# Fitting a minibinder to a Shewanella glycine cleavage repressor

The binder covers a stretch of β-strands and an adjoining short helix on the glycine cleavage system transcriptional repressor from *Shewanella*. This surface mixes hydrophobic valine and leucine with polar and charged side chains.

Target sequence: MNKMFVTTVTGIVTPGVVKAMANLTREAGGEWLSSKVIKMDAWFAALMKVAIAGDKVASLQADFVQQFPELVFSFSDMAEVLSEHTRSLRFNVDCSDRPGLTREIVDILSNLDLEVEQMECNRVHVSTLGQTVFSAKLAVSVPDEISGDSIIELLENVSQDARVSLT

Starting binder, a helical design of 87 residues: GDEVVEEIIEAMREIRRVMYGRGLISMGARLIEILVERYSGRLSERLRRRVLRRLRRIRERSREMSLEEIARALEDILEELKRAVEQ

At the start, the binder's first helix lies against target Val124 and the region from Val126 to Leu129. Its second helix crosses the strands at target Asp94 and Val133, and its third forms a salt bridge with target Glu156.

All structures and binding effects here are computed predictions, not measurements. Each trial makes one or more swaps in the incumbent, the best binder so far.

## 1. Arg30Trp + Glu60Arg

Under Arg30Trp + Glu60Arg, the interface is predicted to become stronger. On the binder's second helix, Arg30 formed a salt bridge with target Asp161. Tryptophan instead rests against target Ser96, Gln131, Thr132 and Val133, plausibly burying more surface with its broad ring. Binder Arg59 now pairs with that aspartate.

Position 60, on the third helix, has no lasting target contact before or after, but this trial cannot divide the credit. Both swaps carry forward.

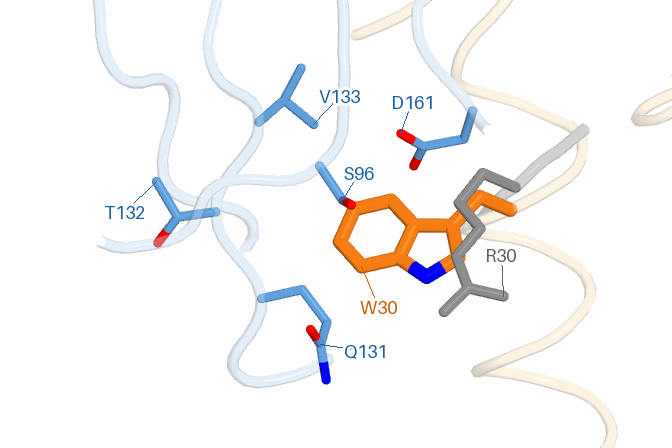
Arg30Trp, with the old side chain in gray, the new in orange, and target Ser96, Gln131, Thr132, Val133 and Asp161 in blue. The close-ups each come from a single predicted structure, whose polar contacts are dashed; some don't hold up in repeat predictions, and the text doesn't count them.

## 2. Ala11Tyr + Arg63Asn

If you make Ala11Tyr + Arg63Asn, predicted binding goes up. On the first helix, binder Ala11 only grazed target Thr128 and Leu129, whereas the larger tyrosine lies against Val126 and Thr128. On the third, position 63 gives up its salt bridge with target Glu156 and its hydrogen bonds to nearby backbone. Asparagine meets target Leu166 and Thr167, bonding backbone to backbone with Leu166.

The whole binder shifts, and its Gly23 gains a backbone hydrogen bond to target Lys137. The benefit may come from this new seating as much as from either side chain. Both swaps join the incumbent.

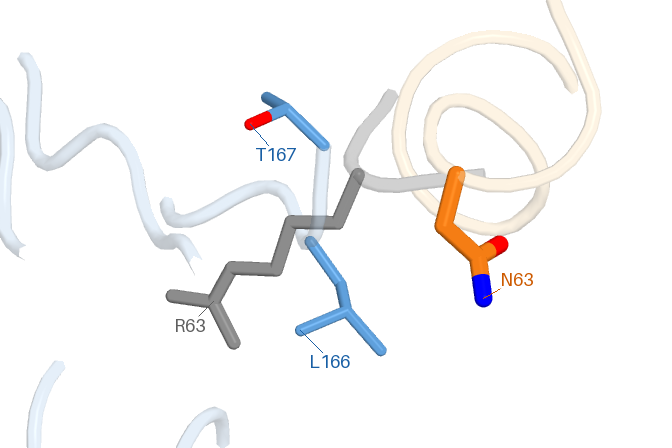
Arg63Asn beside target Leu166 and Thr167, with the old binder overlaid on the new pose.

## 3. Tyr11Phe + Ser26Tyr

Computed affinity following Tyr11Phe + Ser26Tyr turns out far lower. Lacking the hydroxyl, the binder's ring at 11 touches target Thr128 and Leu129 and leaves Val126. On the second helix, Ser26 hydrogen-bonded to target Asp94; tyrosine loses that bond while keeping contact with target Asn92 and reaching Thr167. Binder Gly23 also loses its hydrogen bond. Bulk at 26 may disturb a close polar fit, though either swap could be responsible. Neither is kept.

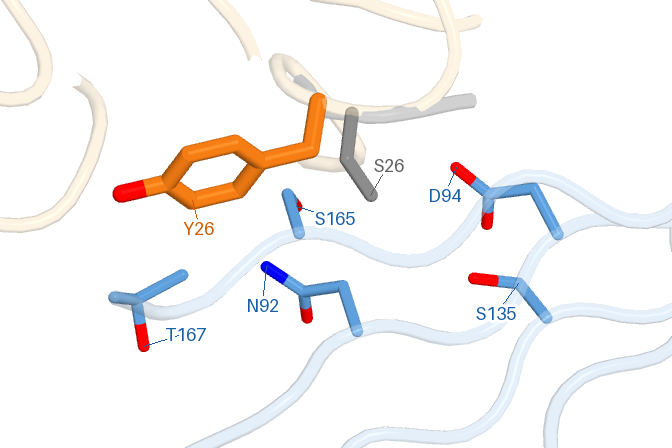
Ser26Tyr among target Asn92, Asp94, Ser135, Ser165 and Thr167.

## 4. Met12Ile

For Met12Ile, the prediction is binding greatly weakened relative to the incumbent. Binder Met12, on the first helix, has no stable contact with the target, yet the variant cannot be placed reliably. The contacts do not explain this. Perhaps β-branched isoleucine disturbs the binder's own helix packing. Methionine stays.

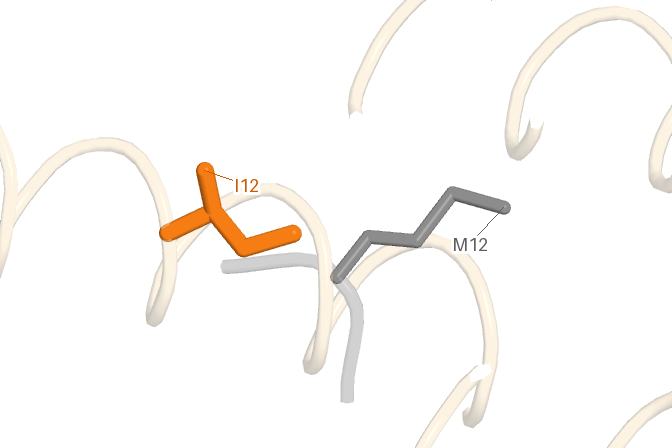
Met12Ile overlaid on the earlier pose, with no target residue near enough to draw.

## 5. Arg59Asn

After Arg59Asn, the modelled affinity is about the same. On the third helix, binder Arg59 lies along target Arg163, Val164 and Ser165, bringing like charges close together. Asparagine removes that pairing, still touches Arg163 and Ser165, and hydrogen-bonds to the Val164 backbone. These apparent gains may be offset by losing arginine's long packing surface. The incumbent keeps Arg59.

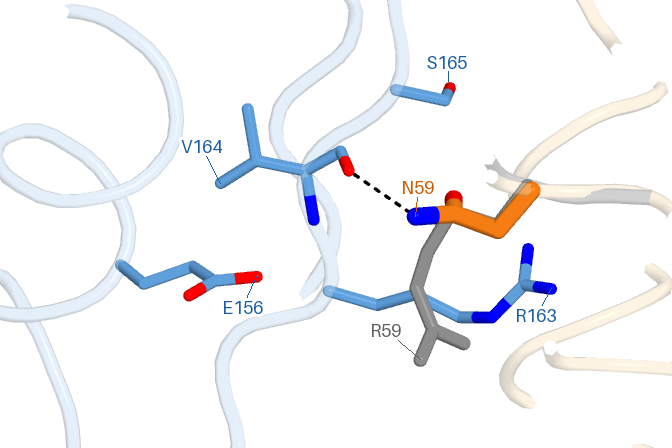
Arg59Asn near target Glu156, Arg163, Val164 and Ser165.

## 6. Ser26Asn + Glu33Tyr

Under Ser26Asn + Glu33Tyr, the interface is expected to become much weaker. Both swaps alter polar contacts on the binder's second helix: Ser26 bonds to target Asp94, and Glu33 forms a salt bridge with target Arg163. No dependable complex emerges, so the new contacts are unknown. Tyrosine lacks glutamate's charge and asparagine may be too long for serine's place; either could account for the loss. Both are dropped.

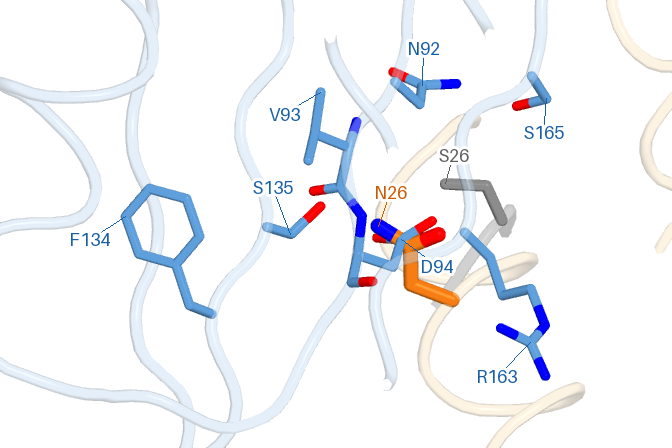
Ser26Asn overlaid on the earlier pose, near target Asn92, Asp94, Ser135 and Arg163.

## 7. Trp30Val

If you make Trp30Val, predicted binding goes down sharply. In the incumbent, Trp30 spans target Asp94, Cys95, Ser96, Val133, Asp161 and Arg163, and hydrogen-bonds to the Asp161 backbone. The valine variant finds no convincing placement. Hydrophobicity alone seems insufficient, since valine has neither the indole's reach nor its hydrogen-bond donor. Trp30 remains.

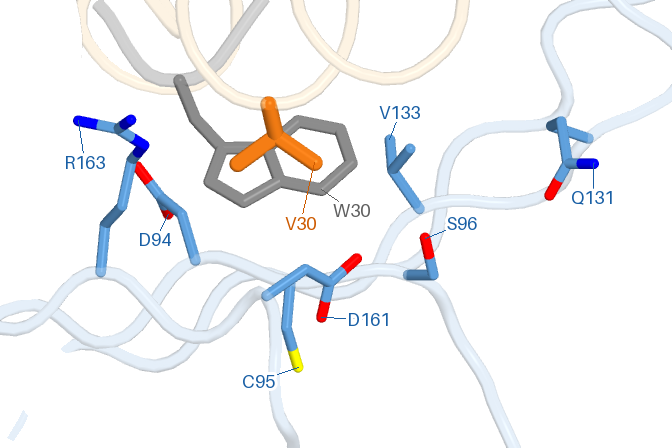
Trp30Val against target Asp94, Cys95, Ser96, Val133, Asp161 and Arg163.

## 8. Glu14Leu + Trp30Arg

Predicted affinity following Glu14Leu + Trp30Arg turns out much lower. On the first helix, binder Glu14 hydrogen-bonds to target Thr128 and to the backbone of Ser127 and Thr128, which a leucine side chain cannot do. Restoring Arg30 also removes the ring that covers the strands. The variant's position is uncertain and the two effects cannot be separated. The incumbent stands.

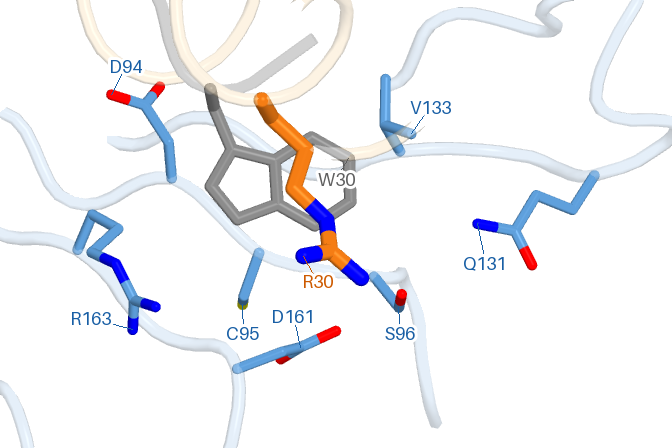
Trp30Arg overlaid on the earlier pose, near target Asp94, Ser96, Val133, Asp161 and Arg163.

## 9. Trp30Arg + Asn63Gly

For Trp30Arg + Asn63Gly, computed binding is severely weakened relative to the incumbent. No trustworthy arrangement is found. Losing tryptophan's packing is a likely contributor. Glycine at binder position 63 could in principle keep the backbone bond to target Leu166, but its flexibility may loosen the third helix. Neither swap carries forward.

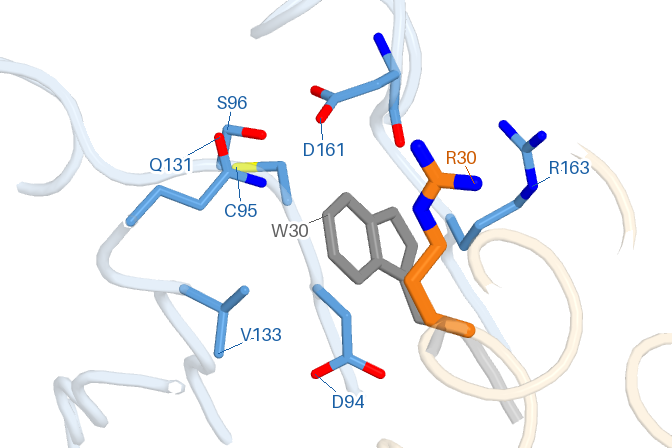
Trp30Arg among target Asp94, Cys95, Ser96, Gln131, Val133, Asp161 and Arg163.

## 10. Tyr11Val

After Tyr11Val, the expected affinity is far lower. Binder Tyr11 leans on target Val126 and Thr128, while the variant has no well-defined position on the target. Short, β-branched valine probably cannot span the same gap, and it is less comfortable in a helix. Tyrosine is retained.

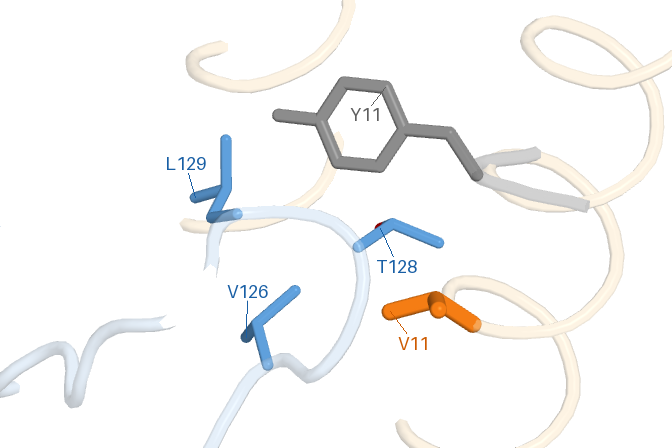
Tyr11Val overlaid on the earlier pose, beside target Val126, Thr128 and Leu129.

## 11. Arg60Glu

Under Arg60Glu, the modelled interface becomes far weaker. Binder Arg60 has no persistent target contact and the variant cannot be positioned with confidence, so contacts give no explanation. Glutamate might be repelled by target Asp149 and Glu156, or might upset charge interactions within the binder. This reversal cautions against crediting tryptophan alone for trial 1. Arg60 stays.

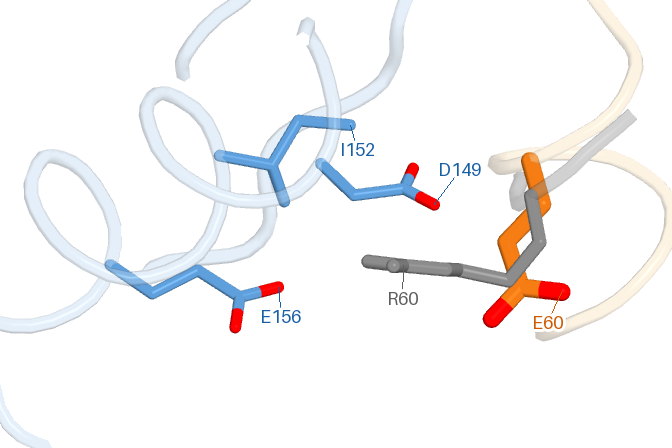
Arg60Glu overlaid on the earlier pose, with target Asp149, Ile152 and Glu156.

## 12. Glu14Leu + Arg17Gly

If you make Glu14Leu + Arg17Gly, computed binding falls steeply. Binder Leu14 still touches target Val126 but loses glutamate's hydrogen bonds to Ser127 and Thr128. A turn along the first helix, Gly17 loses arginine's bond to the target His125 backbone. Binder Tyr11 and Arg38 also let go of target Thr128, although binder Glu7 now touches it. The lost hydrogen bonds probably matter, but neither swap is tested alone. Both are discarded.

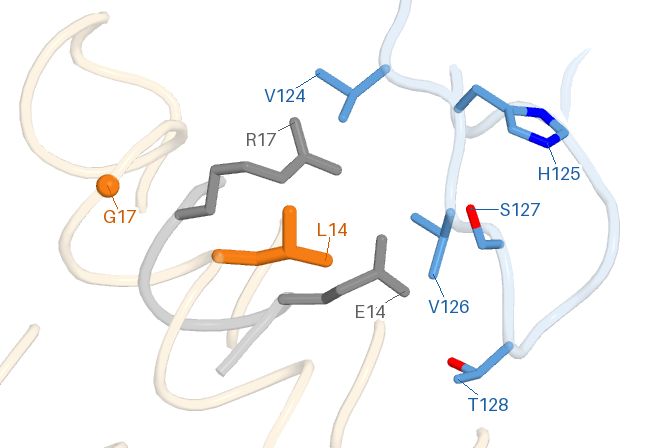
Glu14Leu + Arg17Gly along target Val124, His125, Val126, Ser127 and Thr128.

## 13. Ser26Val + Leu31Phe

Modelled affinity following Ser26Val + Leu31Phe turns out far lower. Valine lacks the hydroxyl that binder Ser26 offers target Asp94. Binder Leu31, also on the second helix, only brushes target Val126, Leu129 and Val133, but light contact need not mean there is room for phenylalanine. Without a reliable complex, both a lost bond and crowding remain possible. The incumbent is unchanged.

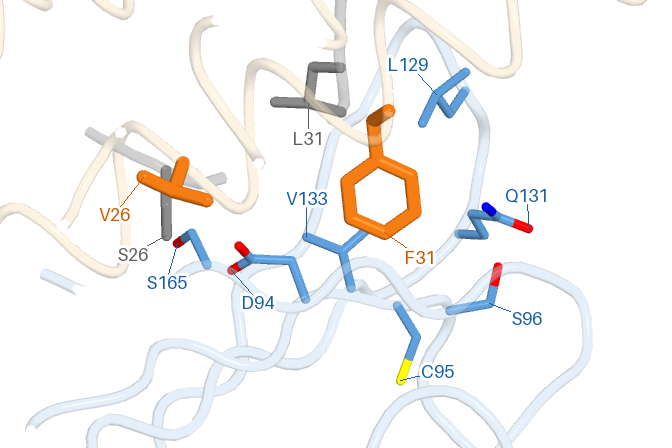
Ser26Val + Leu31Phe overlaid on the earlier pose, near target Asp94, Leu129, Gln131 and Val133.

## 14. Asn63Tyr

For Asn63Tyr, the prediction is binding much weakened relative to the incumbent. Binder Asn63 sits against target Leu166 and Thr167, whereas the tyrosine variant has no clear binding arrangement. The backbone-to-backbone bond with Leu166 requires a close approach, which a large ring may obstruct. The swap is not kept.

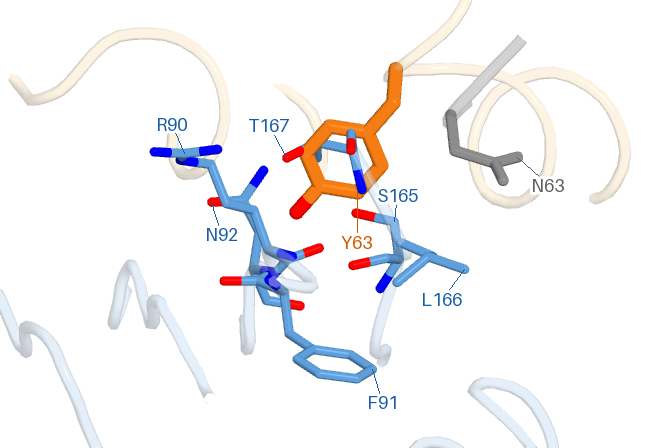
Asn63Tyr overlaid on the earlier pose, near target Arg90, Asn92, Leu166 and Thr167.

## 15. Asn63Ala

After Asn63Ala, the predicted affinity is higher. Binder Ala63 keeps both the backbone bond and the packing with target Leu166, giving up contact with Thr167. Asparagine's amide therefore seems dispensable. Alanine is compact and favors helices, so it may steady this segment while allowing a close approach. The swap joins the incumbent.

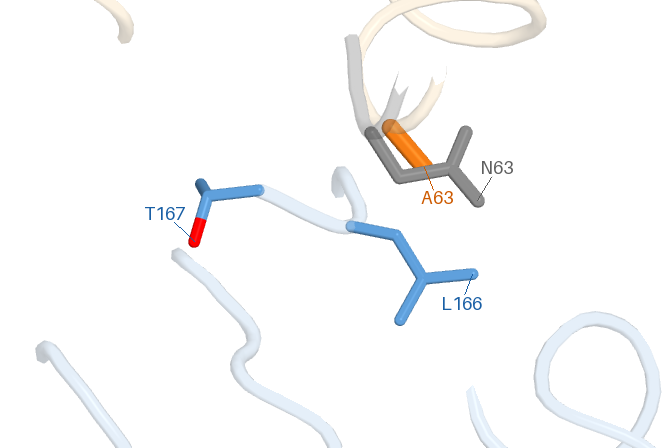
Asn63Ala beside target Leu166 and Thr167.

## What this target wants from a binder

The best design carries Ala11Tyr + Arg30Trp + Glu60Arg + Arg63Ala. It is predicted to bind far better than the start, with a confidently modelled interface.

Final sequence: GDEVVEEIIEYMREIRRVMYGRGLISMGAWLIEILVERYSGRLSERLRRRVLRRLRRIRRRSAEMSLEEIARALEDILEELKRAVEQ

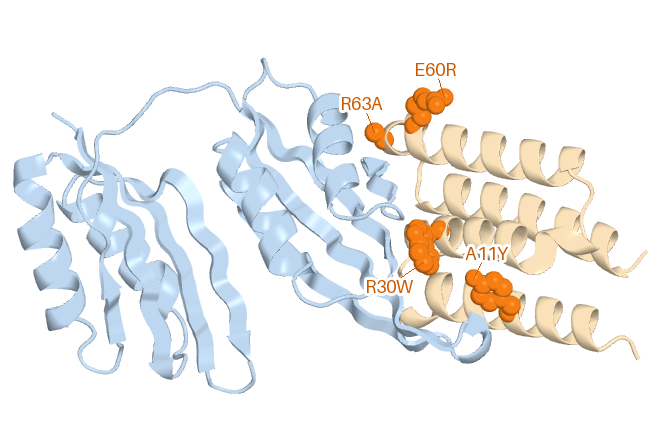
The final complex, with the target in pale blue, the binder in pale orange and side chains that differ from the start as orange spheres.

The predictions favor large aromatics at two binder positions: tyrosine at 11, against target Val126 and Thr128, and tryptophan at 30, across the strands around target Asp94 and Val133. At binder position 63 they favor compact alanine, its backbone bonded to target Leu166.

They also favor keeping the binder's polar contacts: Glu14 with target Ser127 and Thr128, small Ser26 with target Asn92 and Asp94, and Glu33 with target Arg163. This evidence is less direct, because these positions change only in paired swaps. Binder position 59 accepts arginine or asparagine about equally.

The predictions argue against valine at binder positions 11 or 30 and a bulky ring at 63. They also disfavor isoleucine for Met12 and glutamate for Arg60, even though neither of those binder residues steadily touches the target.